# Minibinder substitutions against S-protein homolog 30

Target, S-protein homolog 30 from Brassicaceae: MLVTITCFGLNQACIKNHVVILNLLAPGRILEYHCYSNVDDLGVKRLDFNATPFTIKFHDEIPNLTKWNCILRQGPNNSMEYSYDVEVYKAGPRLIPRCGQLRAWAARIDGIYFARKYNTPLKRVLFWNK

Starting binder: NMKEYEEGEMAWMRNIIKKMGKGLLSEKKNKKLAKELEKMDFDELEKEFNKYEKKMKKKAEKILKEKGLEALKKEAAKIGFTLHV

Here is the predicted structure of the unmutated complex.
Amino acid sequence: MLVTITCFGLNQACIKNHVVILNLLAPGRILEYHCYSNVDDLGVKRLDFNATPFTIKFHDEIPNLTKWNCILRQGPNNSMEYSYDVEVYKAGPRLIPRCGQLRAWAARIDGIYFARKYNTPLKRVLFWNK
Amino acid sequence: NMKEYEEGEMAWMRNIIKKMGKGLLSEKKNKKLAKELEKMDFDELEKEFNKYEKKMKKKAEKILKEKGLEALKKEAAKIGFTLHV
């Protein structure tokens, strides 16, 4: 029987990965978000413009199967008519599961923006669906 | 807050690269690598991490094929890793 190496774990705790959701729409505009994985469903929540970002903290599951999605909604007069089900995190096929990763996602009126690093400008990677 | 997350990830990458180096490099070369890692920015560290991860995977696959699973578990444990299959 052929055994395939799935991953190596550490003998010590590592810092959690972070998915961060920001509302950068406009004053008075609410971002509706609903984040879930195969294990957890965090329910529908709302985030005020420029409020403290929502953060999901987690370790990758072995064997690197962790995936998080967030359904984001926004619209004029808080109609929530624009939406996107964003895959905000997906574990890669890595030998060593990563720790301490950042995935920053920001809702803006013209689209959904992303960054992996603190000093990197957010860039639009998705357009809203109606 | 996001700066703190990035600094934590960089520290973690340096630590893991050094652990992989224990299995891939001589002690002298690994000490030199450790000094070099302290000077690297995020993009450089990520590139180094991916490079050593590939080397470690190849070595682990070779050990598995030639010496079997228990030998691989033992070698991984020497450098601070637990194998999951």

All structures and outcomes here are computed predictions, and no binding has been measured.

## The binder's strand and helix 3

What does p.Phe81Leu do in the binder's strand?

Result: The candidate ranks worse than the start. Phe81 rests against target Phe8, Leu10 and Ile96, whereas leucine keeps no steady contact, and binder Ala60 and Ala76 also lose target Phe8. The ring probably fills this hydrophobic patch better.

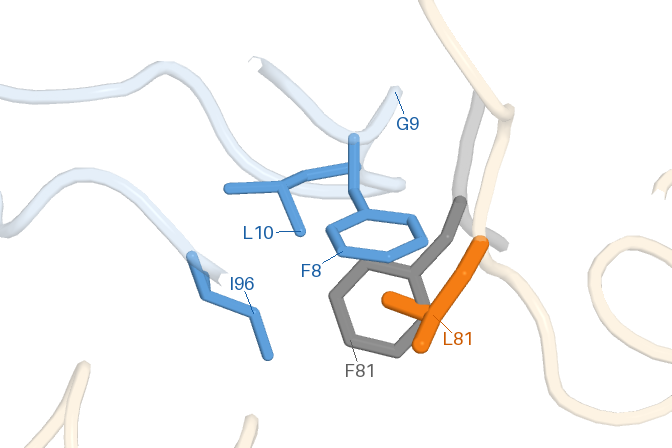
p.Phe81Leu, with the old side chain gray, the new one orange, and target Phe8, Leu10 and Ile96 blue. In every panel, a dashed line is a polar contact in that particular model; the text counts only contacts that most of the models share.

How does p.Glu46Trp fare in binder helix 3?

Result: It is predicted to diminish binding. Glutamate's salt bridges to target Arg98 and Arg116 give way to packing against Arg98 alone. Neighboring polar contacts also rearrange, suggesting that the bulky ring disturbs this charged network.

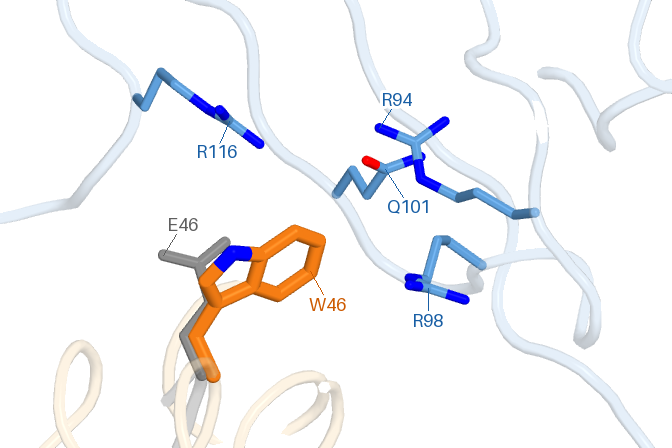
p.Glu46Trp with target Arg94, Arg98 and Arg116.

What follows from p.Phe49Met, one turn along?

Result: The ranking is about the same, so Phe49 stays. Methionine keeps the contact with target Arg98 but loses Ile96. Nearby polar contacts are both gained and lost, perhaps balancing out.

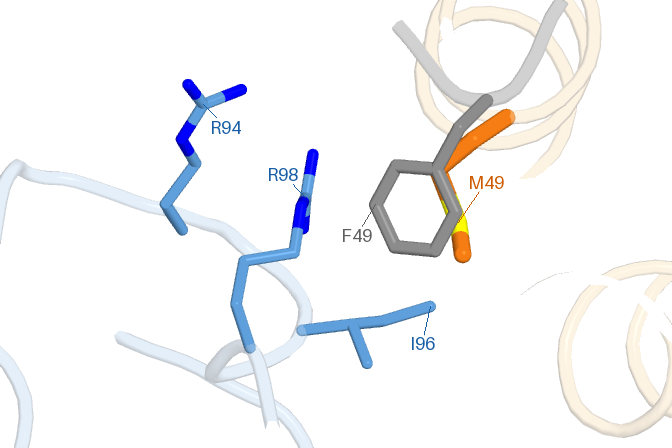
p.Phe49Met with target Arg94, Ile96 and Arg98.

What is the effect of p.Lys57Ile in the same helix?

Result: The predicted effect is negative. Lysine only grazes target Leu95, and with isoleucine the binder cannot be placed reliably, so contacts offer no explanation.

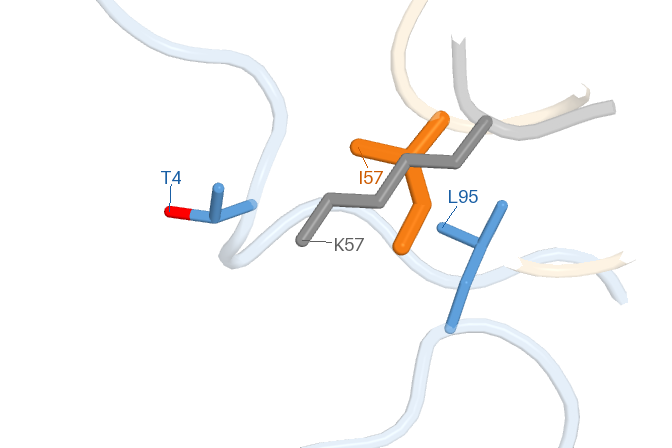
p.Lys57Ile with target Thr4 and Leu95.

## Around target Gln12 and Leu95

How does p.Asn15Asp in binder helix 1 compare with the start?

Result: It ranks about level. Both side chains just brush target Gln12, so the added charge seems to have little to act on.

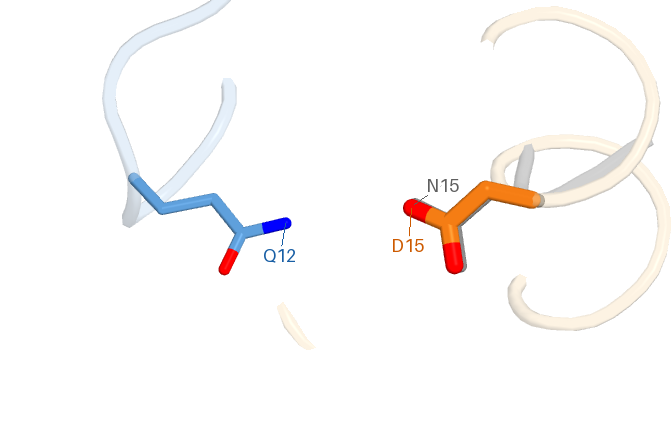
p.Asn15Asp with target Gln12.

And p.Asn15His at the same position?

Result: The predicted effect is again neutral, and Asn15 stays. Histidine finds no lasting partner, and binder Ala60 loses target Phe8. The faint contact with target Gln12 appears dispensable.

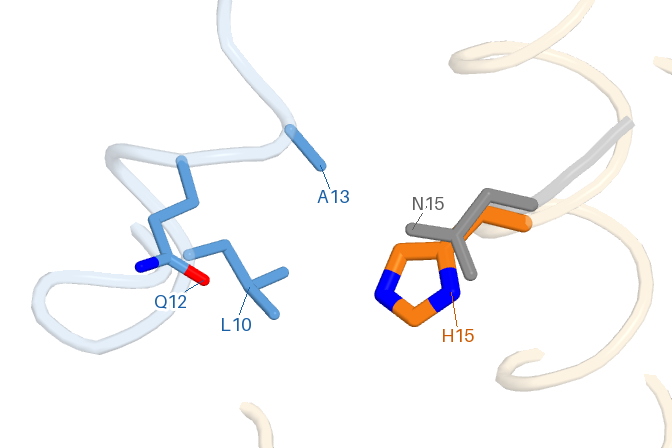
p.Asn15His with target Leu10, Gln12 and Ala13.

What happens with p.Glu53Trp in binder helix 3?

Result: The candidate ranks far worse. Glu53 forms a salt bridge with target Arg94 and hydrogen bonds to the backbone of target Leu95 and Ile96. Tryptophan yields no dependable model of the complex. Unlike a carboxylate, its ring is a poor acceptor for backbone amides, so an anchor is probably lost.

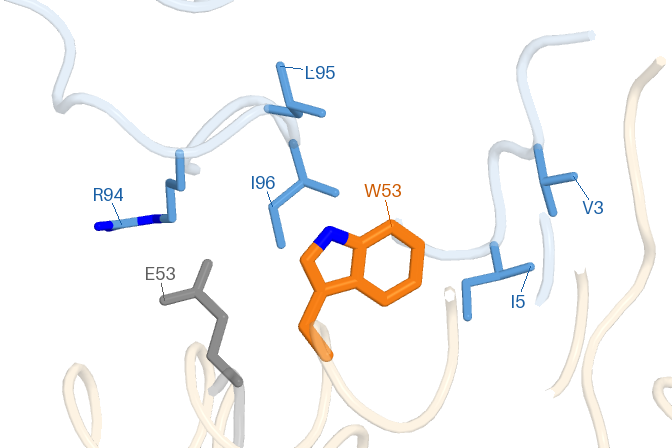
p.Glu53Trp with target Arg94, Leu95 and Ile96.

## Packing along binder helices 1 and 3

How does p.Tyr5Val fare near the start of helix 1?

Result: It is predicted to boost binding, and this candidate becomes the best design so far. Tyrosine lies against target His18 and Leu102, while valine touches only His18. A compact side chain may sit more comfortably against these target strands, even with less contact.

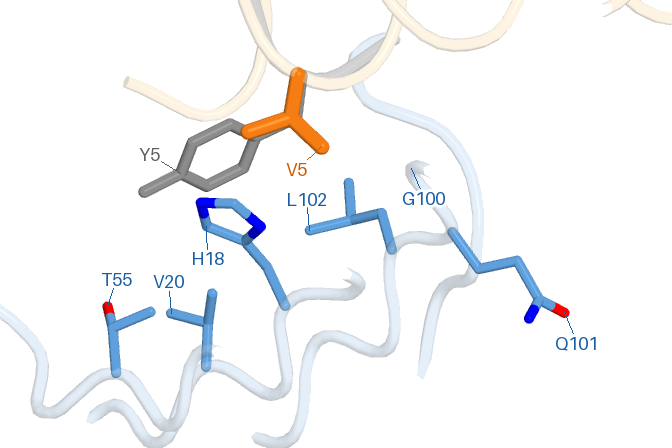
p.Tyr5Val with target His18, Gly100 and Leu102.

With binder Val5 in place, what does p.Trp12Val do?

Result: It is expected to hurt. Tryptophan spans target Leu10, Ile96, Arg98 and Cys99, while valine reaches just Ile15 and Cys99. The broad ring likely bridges these target loops in a way a short side chain cannot.

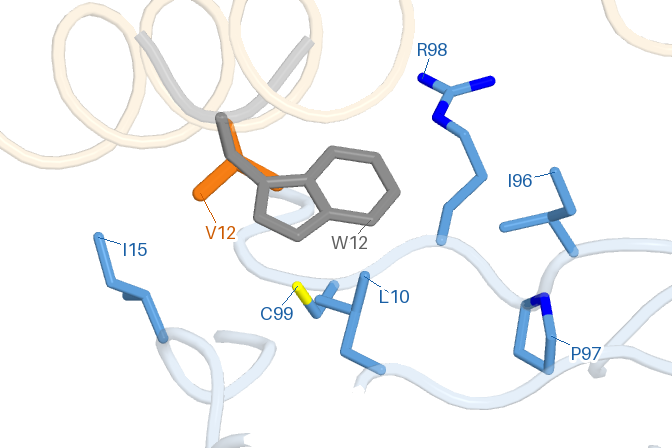
p.Trp12Val with target Leu10, Ile15, Ile96, Arg98 and Cys99.

What about p.Lys57Tyr in helix 3?

Result: It ranks worse than the best design so far. Tyrosine packs against target Ile5 and Leu95, where lysine hardly reaches Leu95, so lost contact is not the explanation. Since isoleucine also ranks worse, the position may prefer a flexible, charged side chain.

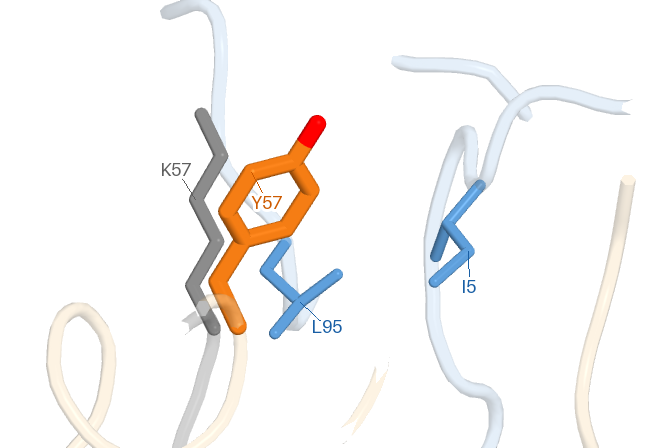
p.Lys57Tyr with target Ile5 and Leu95.

## The target's N-terminal segment

What does p.Leu83Tyr do in the binder's strand?

Result: The predicted effect is positive, and Tyr83 is carried forward with Val5. Leucine sits against target Ile5 and Phe8, whereas tyrosine only skims Ile5. Binder Ala76 and His84 also lose packing on target Phe8 and Cys7, respectively. These contacts do not account for the gain.

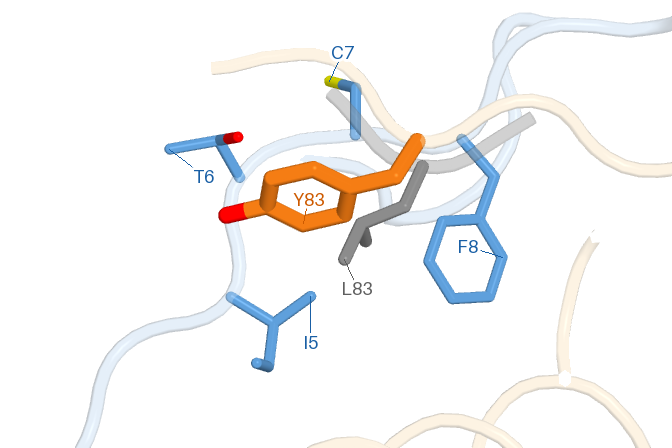
p.Leu83Tyr with target Ile5, Cys7 and Phe8.

How does p.Leu64Ile in binder helix 3 compare?

Result: It ranks worse, so Leu64 stays. Both isomers make only glancing contact with target Val3. The cause may lie within the binder, since beta-branched isoleucine is less suited to helices.

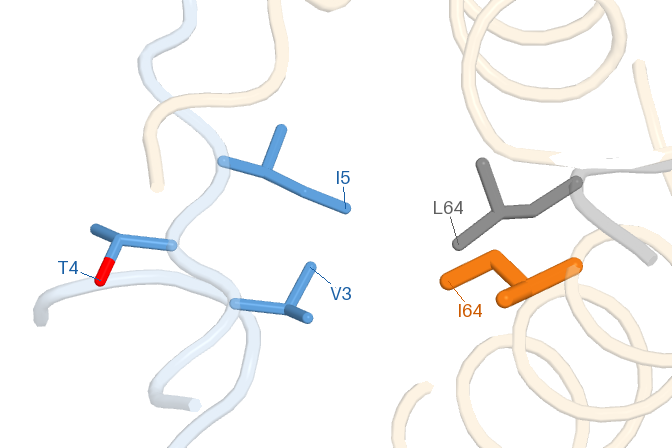
p.Leu64Ile with target Val3, Thr4 and Ile5.

## The target loop from Arg116 to Tyr118

What comes of reversing a binder charge with p.Glu46Arg?

Result: Predicted binding is essentially unchanged, and Glu46 stays. Its salt bridge with target Arg116 is replaced by packing between two like-charged arginines. The bridge therefore seems optional, and tryptophan's earlier cost may reflect shape more than lost charge, although the backgrounds differ.

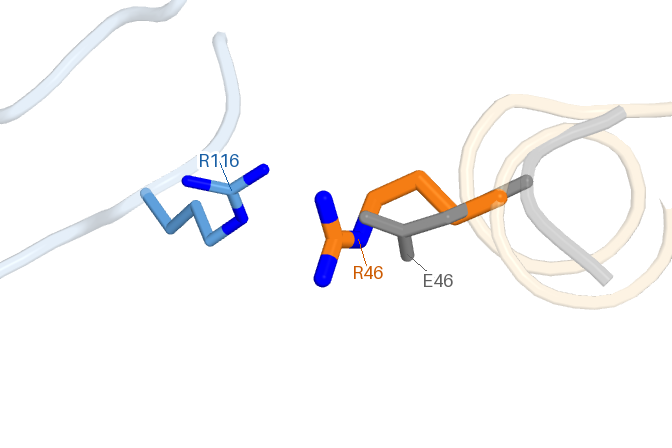
p.Glu46Arg with target Arg116.

How does p.Asp43Phe fare, one turn earlier in helix 3?

Result: It is predicted to diminish binding sharply. Aspartate forms a salt bridge with target Lys117, while phenylalanine merely leans on it. Binder Glu6 picks up a bridge to that lysine, apparently without making up the loss.

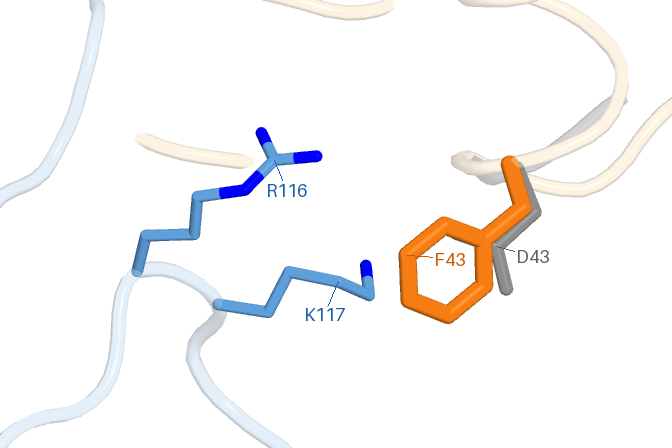
p.Asp43Phe with target Arg116 and Lys117.

What is the effect of p.Lys3Ser in binder helix 1?

Result: The candidate ranks far worse. Both residues contact target Tyr118, and packing is even gained elsewhere, leaving the drop unexplained. Lysine's long chain may cover the ring better, or support the helix better than serine does.

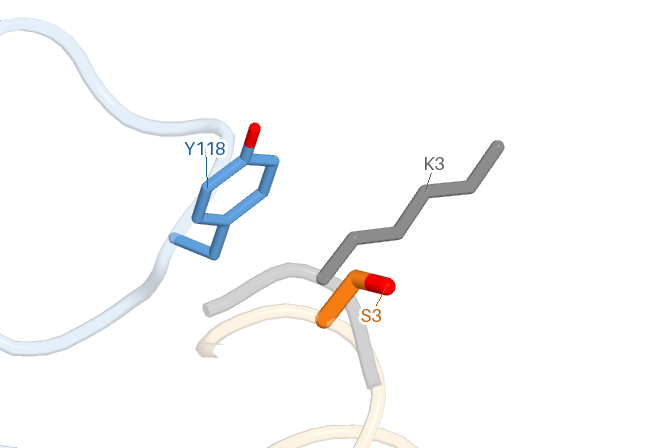
p.Lys3Ser with target Tyr118.

## Around target His18 and Gly100

With binder Tyr83 present, what does the reversion p.Val5Tyr do?

Result: The predicted effect is strongly negative, so Val5 stays. Tyrosine keeps valine's contact with target His18 and adds a hydrogen bond to it. As in the earlier comparison, a compact fit seems to matter more here than extra contact.

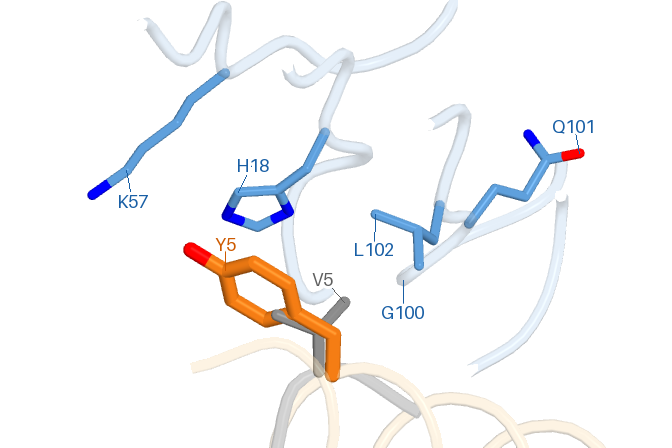
p.Val5Tyr with target His18, Gly100 and Leu102.

What happens with p.Glu9Asn, one turn along helix 1?

Result: It is expected to help, and Asn9 joins the best design so far. Glutamate lies against target Gly100 and Gln101, while asparagine rests on Gly100 and hydrogen bonds to its backbone. The short, neutral amide may suit this loop better. Elsewhere, binder Met56 and Leu64 gain contacts with target Ile5 and Met1, and binder Phe81 loses target Ile96.

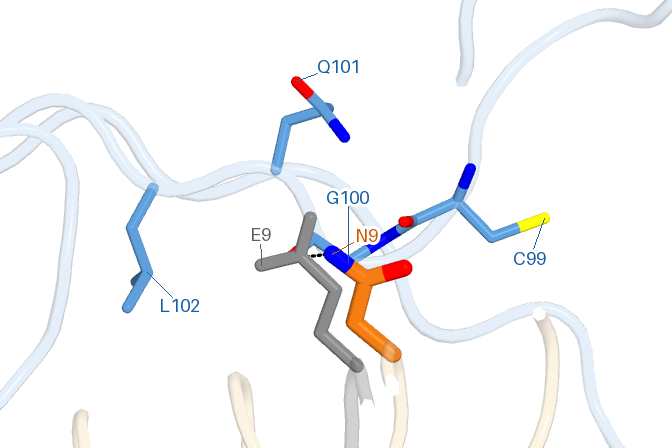
p.Glu9Asn with target Gly100 and Gln101.

## The paired strands

How does p.Tyr83Val fare in the binder's strand?

Result: It ranks better and is kept. Tyrosine by now packs against target Val3 and Ile5, whereas valine lightly touches Val3, Thr4 and Ile5. Binder His84 gains contact with target Ile5 as binder Met56 loses it. Valine and tyrosine both favor strands more than leucine does, which may explain the order better than size.

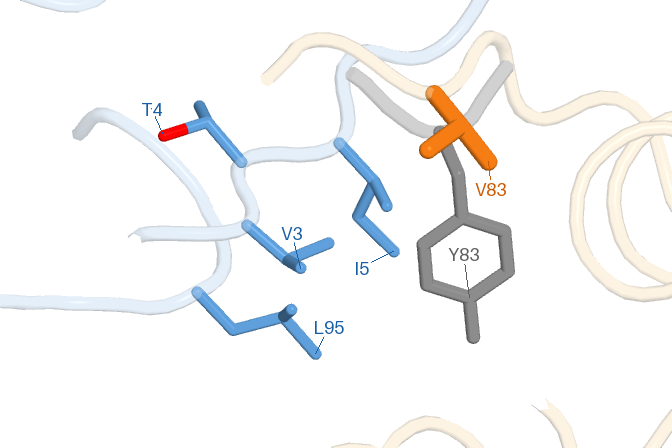
p.Tyr83Val with target Val3, Thr4 and Ile5.

What does p.Thr82Ser do next door?

Result: The ranking is about the same, and Thr82 stays. Either residue hydrogen bonds to target Thr6 backbone to backbone, so threonine's extra methyl group appears to matter little.

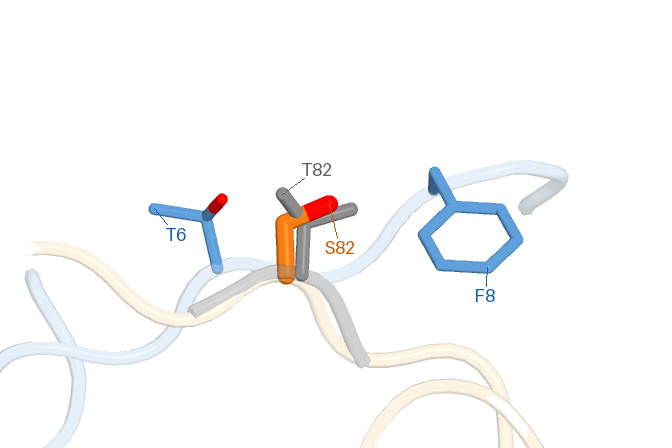
p.Thr82Ser with target Thr6 and Phe8.

## The whole interface

The best design overall carries p.Tyr5Val, p.Glu9Asn and p.Leu83Val, and ranks far better than the start, with a confidently predicted interface.

Its sequence: NMKEVEEGNMAWMRNIIKKMGKGLLSEKKNKKLAKELEKMDFDELEKEFNKYEKKMKKKAEKILKEKGLEALKKEAAKIGFTVHV

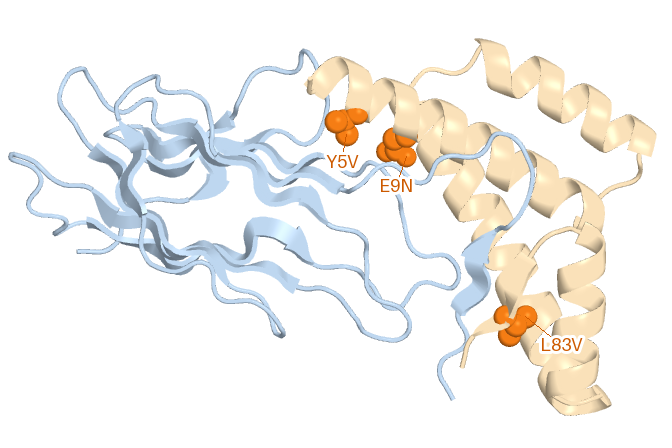
The final complex, with the target pale blue, the binder pale orange, and side chains that differ from the start as orange spheres.

In binder helix 1, the predictions favor compact Val5 against target His18, a short amide at position 9 for the backbone of target Gly100, and the broad ring of Trp12 across target Ile96, Arg98 and Cys99. They also favor binder Lys3 over serine beside target Tyr118.

In helix 3, they favor carboxylates at positions 43 and 53, the first facing target Lys117 and the second holding the backbone of target Leu95 and Ile96. In the binder's strand, which pairs with target Thr4 and Thr6 in the final model, they favor aromatic Phe81 and beta-branched Val83. Binder positions 15, 49 and 82 tolerate the substitutions tried.

The predictions argue against aromatic replacements at binder positions 5, 43, 46, 53 and 57, against isoleucine at 57 or 64, and against shrinking Trp12 or Phe81.